Point mutations in a minibinder against aspartate racemase

The target was aspartate racemase from the Patescibacteria group, possibly a single domain of it: MKTAGILGGFGPESTAKFQLEIVEIFRARKIKTRPPLLIWQTPVPLKIEKTLVLKSKGVSKFLPFLVKGAKRLEKGGANFIVIPCNSLHILINELRCSVKLPILSIIEETSGALGEKRISKIGVIGTEVLIESQLHQKCLRSHGIHPILPSKKNQDLINQSIGAILGNNNADWVKKILLQTAEEFLAQDVKDILLACTDLRPFFPEFLKIKIHDTLQILAVATAKEILNGKITTS

The starting binder was: MSPEQQRLEAEKEALERVANGLRNEKWRKRYAWERIGEGNLSPAKQARKARIEREIRELEALERPVLAAIAAVEARMAQ

Here is the predicted structure of the unmutated complex.
Amino acid sequence: MKTAGILGGFGPESTAKFQLEIVEIFRARKIKTRPPLLIWQTPVPLKIEKTLVLKSKGVSKFLPFLVKGAKRLEKGGANFIVIPCNSLHILINELRCSVKLPILSIIEETSGALGEKRISKIGVIGTEVLIESQLHQKCLRSHGIHPILPSKKNQDLINQSIGAILGNNNADWVKKILLQTAEEFLAQDVKDILLACTDLRPFFPEFLKIKIHDTLQILAVATAKEILNGKITTS
Amino acid sequence: MSPEQQRLEAEKEALERVANGLRNEKWRKRYAWERIGEGNLSPAKQARKARIEREIRELEALERPVLAAIAAVEARMAQ
Repeated sequence: MKTAGILGGFGPESTAKFQLEIVEIFRARKIKTRPPLLIWQTPVPLKIEKTLVLKSKGVSKFLPFLVKGAKRLEKGGANFIVIPCNSLHILINELRCSVKLPILSIIEETSGALGEKRISKIGVIGTEVLIESQLHQKCLRSHGIHPILPSKKNQDLINQSIGAILGNNNADWVKKILLQTAEEFLAQDVKDILLACTDLRPFFPEFLKIKIHDTLQILAVATAKEILNGKITTS
Repeated sequence: MSPEQQRLEAEKEALERVANGLRNEKWRKRYAWERIGEGNLSPAKQARKARIEREIRELEALERPVLAAIAAVEARMAQ
């Protein structure tokens, strides 16, 4: 088995959920061992995180924290790195040049997994900085999947929702905004939504007409497979 | 550290960044190759695997002179 290096703390709750998803996958597949994980919870100042989420600025300020954390995981004996955060993949190429270990990309793994599902178009929900980066959109198109974006109005409300979750919480208006966005996608005959923000899943209402694809869950599956060298052993 | 050792260290770091990028790209190609599967593959899947194999060989050809350059810098640093 390979040891996964989880470069986390973006946010820390999403990192904890990601770890638990991998444990669940091992349990559900009846793997005879616990997953070997090294976890670095990055101590990012909240001001830097808030500026990125609320103002779509300062992603480059995360790079020193990512490089230091990746090198800690490498030195600690990780065999590959994963980052359970969509927006920080803006820095993926620079990070890949800064360390020796392979780095799984939530962007690449998501598009690869969706490409196997015969999806022709998919609504994309994420932070403004992620949407503007075009990371998911370009990768989805390379797999024959047409990305559909929220209206400007709903994108602005989504960004405010993520900021509110970081600050404390009122779930009711967050759920309303997600419902509005889902109805906007349904009006375009979009039956699949890519949820590319790790903090929003608990607030997303259930829909019988729409399937939600959570990038965190997709990355957890890819991480479990990489720990097992792409094989599910029956022995 | 002498000015010459500082220049060698900077050269090594720059070469290592290139090597890391090539290694990561090779790994991503091999990862994609493995995900296509084995056994009775369609002609389209066989062609995809063959293309990926060629791309890996091209990356190896780019990687070899970079690794040789790193080794040469390391030998000079040891003197």

All structures and outcomes here were computed from modelled interfaces, and none was measured.

The first step was Trp27→Val, in the binder's first helix, and it greatly weakened the predicted association relative to the starting design. Trp27 had rested against Pro102 and Leu104 in a loop of the target. With valine, the binder could not be placed with any confidence. A short, branched side chain probably could not cover the nonpolar surface that the indole had reached. The starting design remained the parent.

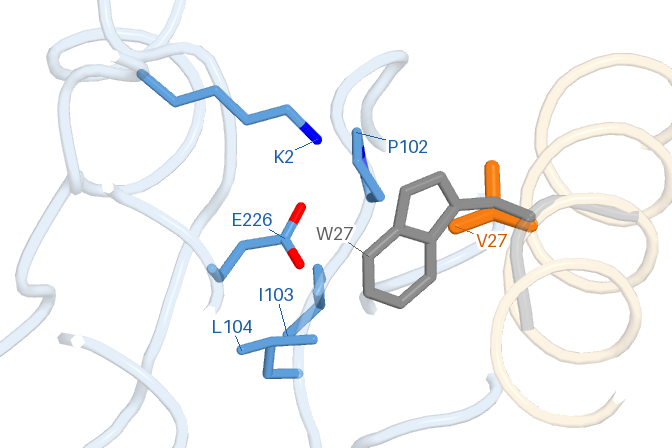
Trp27→Val near target Pro102, Ile103 and Leu104, with the old side chain in gray, the new one in orange and target residues in blue. In every panel, a dashed line is a polar contact in that particular model; only those that persist from model to model count as bonds in the text.

With Tyr31→Arg, one turn further along the same helix, predicted binding came out much stronger than for the parent. The tyrosine had touched target Leu104 and hydrogen-bonded to Glu109. Arginine formed salt bridges with both Glu109 and Glu226, which sit on helices of the target, and the binder's Trp27 picked up contact with Ile103. A long, positive side chain seemed to suit this acidic spot far better than a neutral phenol. This variant became the parent.

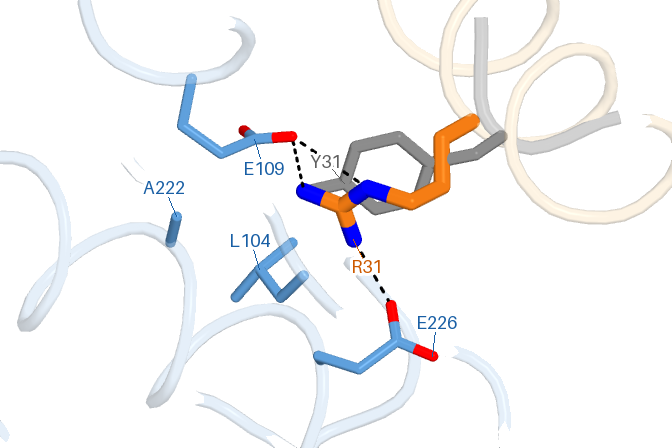
Tyr31→Arg with target Leu104, Glu109, Ala222 and Glu226.

The next step evaluated Asn20→Phe, earlier in the first helix, and this binder was predicted to bind more weakly than the parent. Asn20 had hydrogen-bonded to the backbone of target Cys97 and Val99, where a helix runs into a loop. Phenylalanine lay against Cys97, Ser98, Val99 and Lys100 but could not make those bonds. The binder's Asn24 gained a hydrogen bond to the Arg96 backbone, while its Arg23 came up against the similarly charged Lys100. The added surface apparently did not make up for the lost polar pairing, and Asn20 stayed.

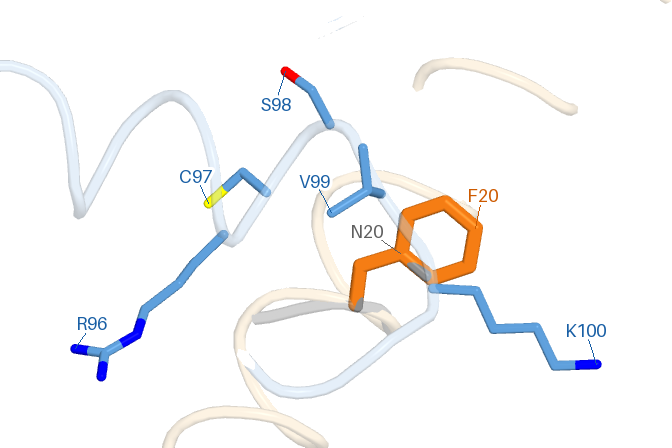
Asn20→Phe beside the target stretch from Arg96 to Lys100.

For Asn20→Tyr, the modelled affinity was lower than the parent's. Tyrosine touched the same target residues as phenylalanine had, Cys97 through Lys100, and also lost the backbone hydrogen bonds. Its hydroxyl, out at the far end of the ring, was presumably in the wrong place to stand in for the asparagine amide. The mutation was dropped.

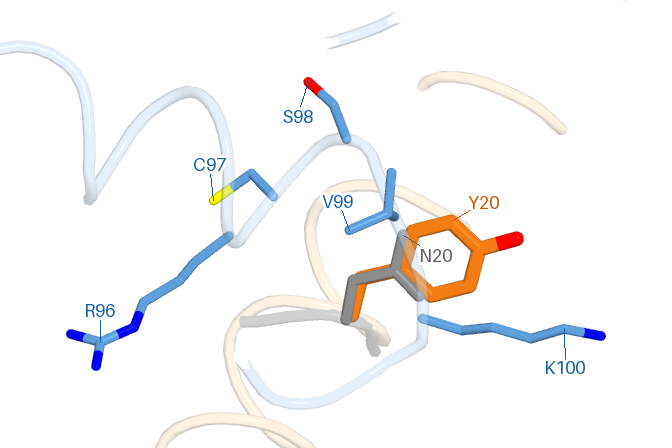
Asn20→Tyr with target Arg96, Cys97, Ser98, Val99 and Lys100.

By the model's reckoning, the Asn20→Leu variant was a weaker binder than the parent. Leucine is close to asparagine in size but has no polar group, and it kept contact only with target Cys97. The binder also shifted. Its Trp27 gained a hydrogen bond to the Ile103 backbone, Arg35 met Gly112 and Arg48 paired with Glu116, while Arg17 left Cys97 and Asn24 lost its hydrogen bond to Arg96. This suggested that the amide of Asn20 helped hold that end of the helix in place, so a similar shape was not enough. The parent was kept.

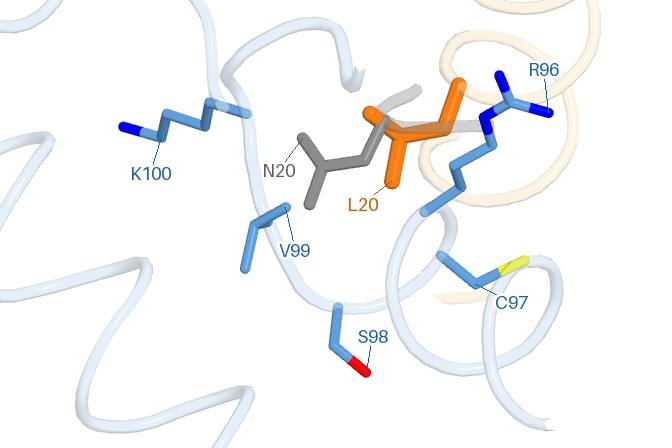
Asn20→Leu next to target residues Arg96 through Lys100.

Relative to the parent, Arg31→Met sharply weakened the predicted association. The arginine had bridged target Glu109 and Glu226, whereas the methionine variant had no reliable docked position. Methionine is long and flexible too, which pointed to the missing charge as the likely cause. Arg31 stayed.

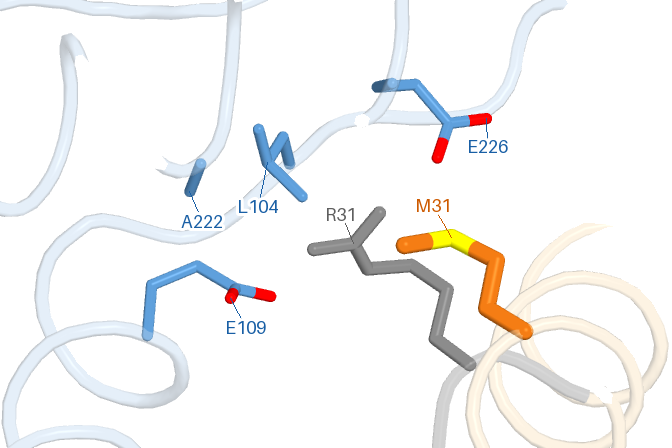
Arg31→Met with target Leu104, Glu109, Ala222 and Glu226.

With Asn20→Gln, computed binding came out far weaker than for the parent. Glutamine carries the same amide on a side chain one carbon longer. It touched target Arg96 and hydrogen-bonded to its backbone, abandoning Cys97 and Val99. The binder shifted, making the same new contacts with Ile103, Gly112 and Glu116 as the leucine variant, while its Arg17 came off Cys97 and its Arg28 came off Arg96. The reach of the amide seemed to matter as well as its chemistry, although the contacts did not explain why this cost more than having no amide at all. The mutation was not kept.

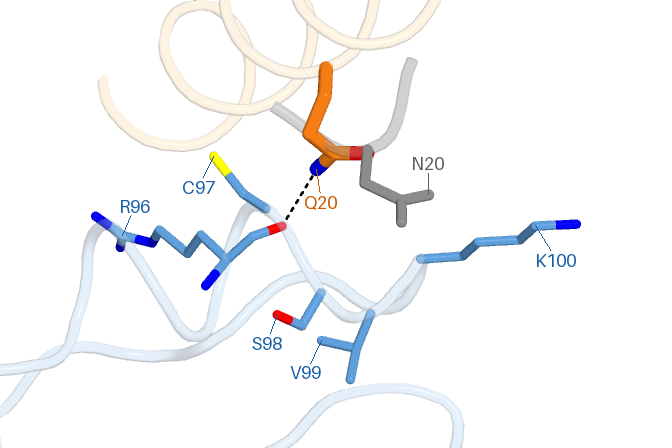
Asn20→Gln beside target Arg96, Cys97, Ser98, Val99 and Lys100.

Arg31→Ile was evaluated next, and this binder was expected to bind much more weakly than the parent. As with methionine, the model found no convincing placement. Isoleucine is short, branched and uncharged, so it had no way to replace the salt bridges to target Glu109 and Glu226. The parent was unchanged.

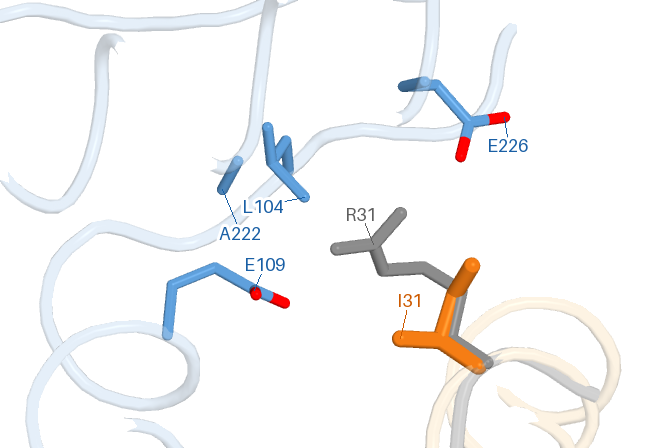
Arg31→Ile, with the variant laid onto the earlier design's pose, near target Leu104, Glu109 and Glu226.

The Trp27→Phe variant's predicted affinity was higher than the parent's. Phenylalanine kept the tryptophan's contacts with target Pro102, Ile103 and Leu104 and also touched Glu226. Elsewhere on the binder, Asn24 gained a hydrogen bond to the Arg96 backbone and Arg35 settled against Gly112, though Glu34 moved close to the like-charged Glu226. One reading is that the smaller ring still covered the nonpolar patch, as valine probably could not, while letting the helix sit more snugly. This variant, carrying Phe27 and Arg31, became the parent.

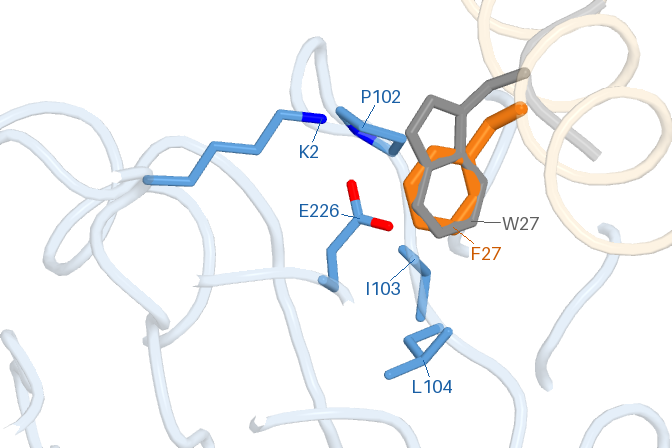
Trp27→Phe with target Lys2, Pro102, Ile103, Leu104 and Glu226.

The model rated the Asn20→Arg variant a weaker binder than this parent. Arginine still hydrogen-bonded to the backbone of target Cys97, but the bond to Val99 and the close fit against both residues were gone. The binder's Arg17 lost its salt bridge to Glu94 and its contact with Cys97, and Asn24 lost its bond to the Arg96 backbone. New contacts further along, Glu34 with target Lys225 and Arg48 with target Glu116, evidently did not compensate. The long side chain probably fitted poorly where the compact amide had sat, and Asn20 was retained.

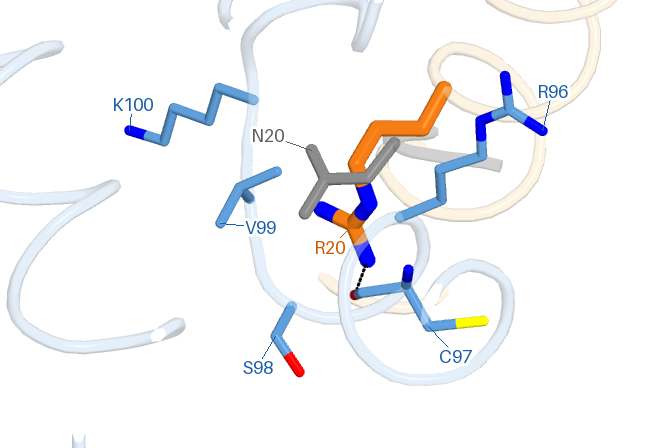
Asn20→Arg beside the target stretch from Arg96 to Lys100.

Arg31→Leu greatly weakened the modelled association relative to the parent. In this parent, Arg31 lay against target Leu104 while pairing with Glu109 and Glu226. The leucine variant docked in a different way, with Leu31 only grazing Val59, Ser60 and Ile90. Leucine might have suited Leu104 on chemistry alone, but without the charge the original arrangement apparently did not hold. The mutation was discarded.

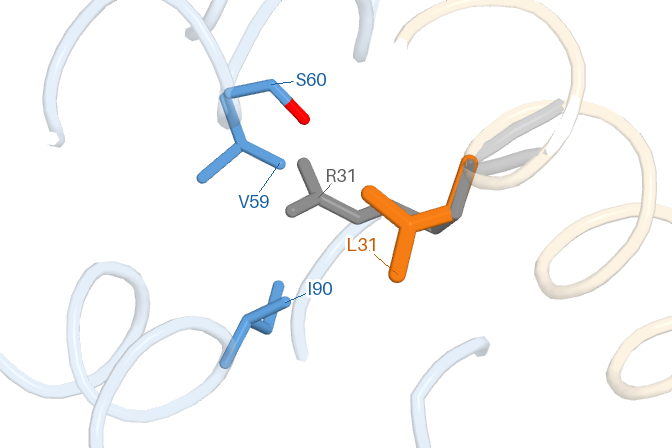
Arg31→Leu, with the old binder laid onto the new pose, near target Val59, Ser60 and Ile90.

With Arg31→Lys, predicted binding came out about equal to the parent's. Lysine kept the contact with target Leu104 and the salt bridge to Glu226, but not the one to Glu109. Set beside the uncharged replacements, this suggested that the key feature was a positive charge on a long side chain, and that reaching both glutamates was not essential. With no clear gain, Arg31 stayed.

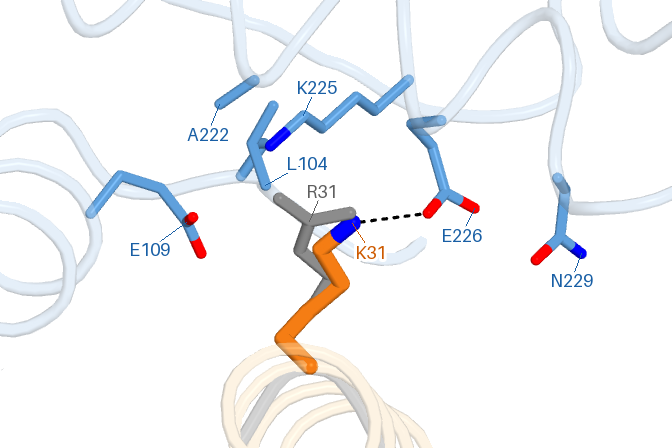
Arg31→Lys with target Leu104, Glu109, Lys225 and Glu226.

The following step evaluated Arg35→Lys, another turn along the first helix, and this binder was computed to bind more weakly than the parent. Lysine preserved the salt bridge to target Glu109 but lost the arginine's contact with Gly112, and the binder's Phe27 lost touch with Ile103. Glycine leaves a helix surface exposed, and the larger arginine may have lain against it better. Here charge alone did not seem sufficient, so Arg35 was kept.

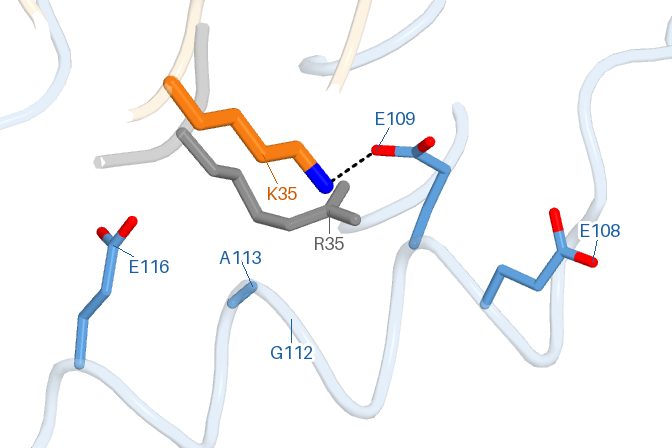
Arg35→Lys with target Glu108, Glu109, Gly112 and Glu116.

For Glu34→Asn, also in the first helix, the expected affinity was about the same as the parent's. Glu34 had sat near target Glu226, a potentially repulsive pairing. Asparagine removed that charge and only brushed Gly230. The repulsion may have been mild, since a flexible side chain at the edge of an interface can turn toward solvent. The mutation was not carried forward.

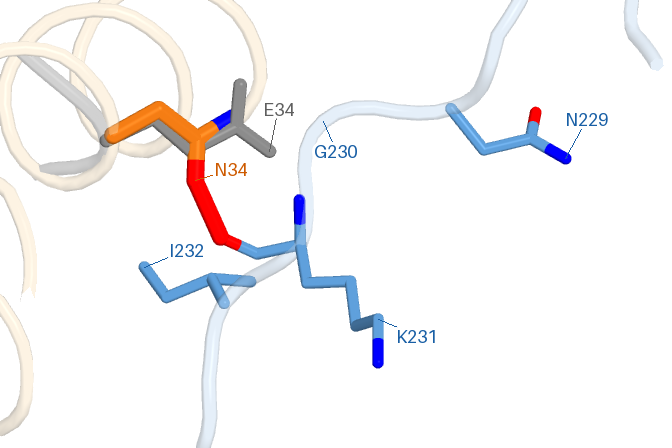
Glu34→Asn near target Asn229, Gly230, Lys231 and Ile232.

In the model's estimate, the Phe27→His variant was a weaker binder than the parent. Histidine still touched target Pro102 and Glu226 and added a hydrogen bond to the latter, but it lost Ile103 and Leu104. The smaller, polar ring seemed to give up more in nonpolar contact than it gained from that bond. Phe27 stayed.

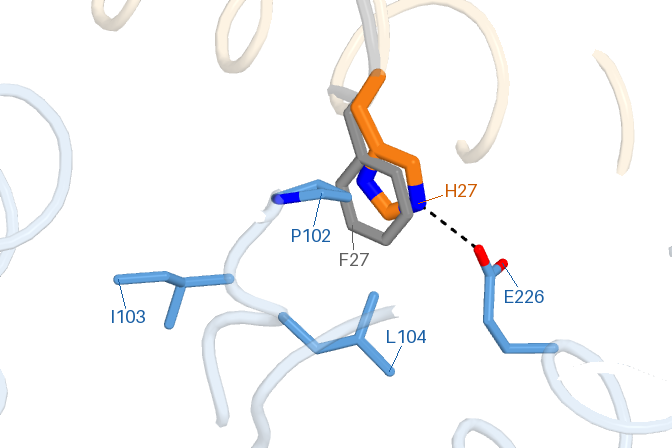
Phe27→His with target Pro102, Ile103, Leu104 and Glu226.

Relative to the parent, Arg31→Ser severely weakened the predicted association. Serine made no consistent contact with the target, so the interactions with Leu104, Glu109 and Glu226 all disappeared. The binder's Arg35 gained a salt bridge to Glu116, which did not rescue it. Serine was presumably too short to reach the glutamates and had no charge to offer them. The parent was kept.

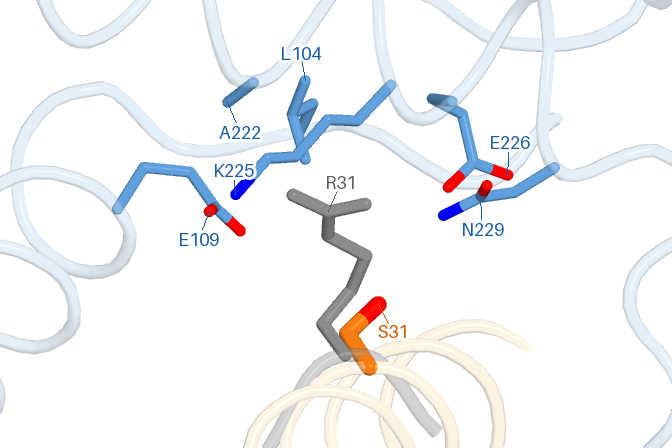
Arg31→Ser with target Leu104, Glu109, Lys225 and Glu226.

The best design overall therefore carried Tyr31→Arg and Trp27→Phe. It was predicted to bind far more strongly than the starting design, with a confidently modelled interface. Its sequence was: MSPEQQRLEAEKEALERVANGLRNEKFRKRRAWERIGEGNLSPAKQARKARIEREIRELEALERPVLAAIAAVEARMAQ

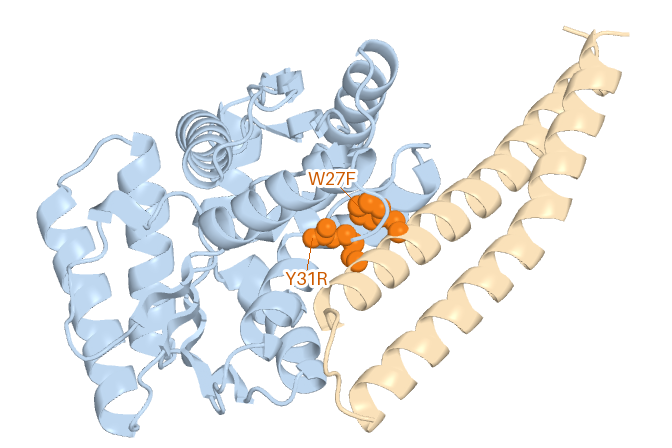
The whole final complex, with the target in pale blue, the binder in pale orange and the side chains that differ from the start as orange spheres.

For this target, the predictions favored a single binder helix combining a precise polar contact, an aromatic ring and positive charges. Position 20 did best as asparagine, bonded to the backbone of target Cys97 and Val99. Position 27 needed a sizeable, nonpolar ring over Pro102, Ile103 and Leu104, with phenylalanine ahead of tryptophan. Position 31 needed arginine or lysine facing the acidic patch of Glu109 and Glu226, and position 35 preferred arginine against Glu109 and Gly112. The final model also paired binder Arg17 with Glu94, Asn24 with Arg96 and the Ile103 backbone, Arg28 with Glu108 and Arg30 with Glu226, though these positions were never varied.

The predictions argued against uncharged residues at 31, valine or histidine at 27, lysine at 35, and every replacement tried at 20, especially glutamine. Removing the negative charge at 34 with asparagine made no clear difference.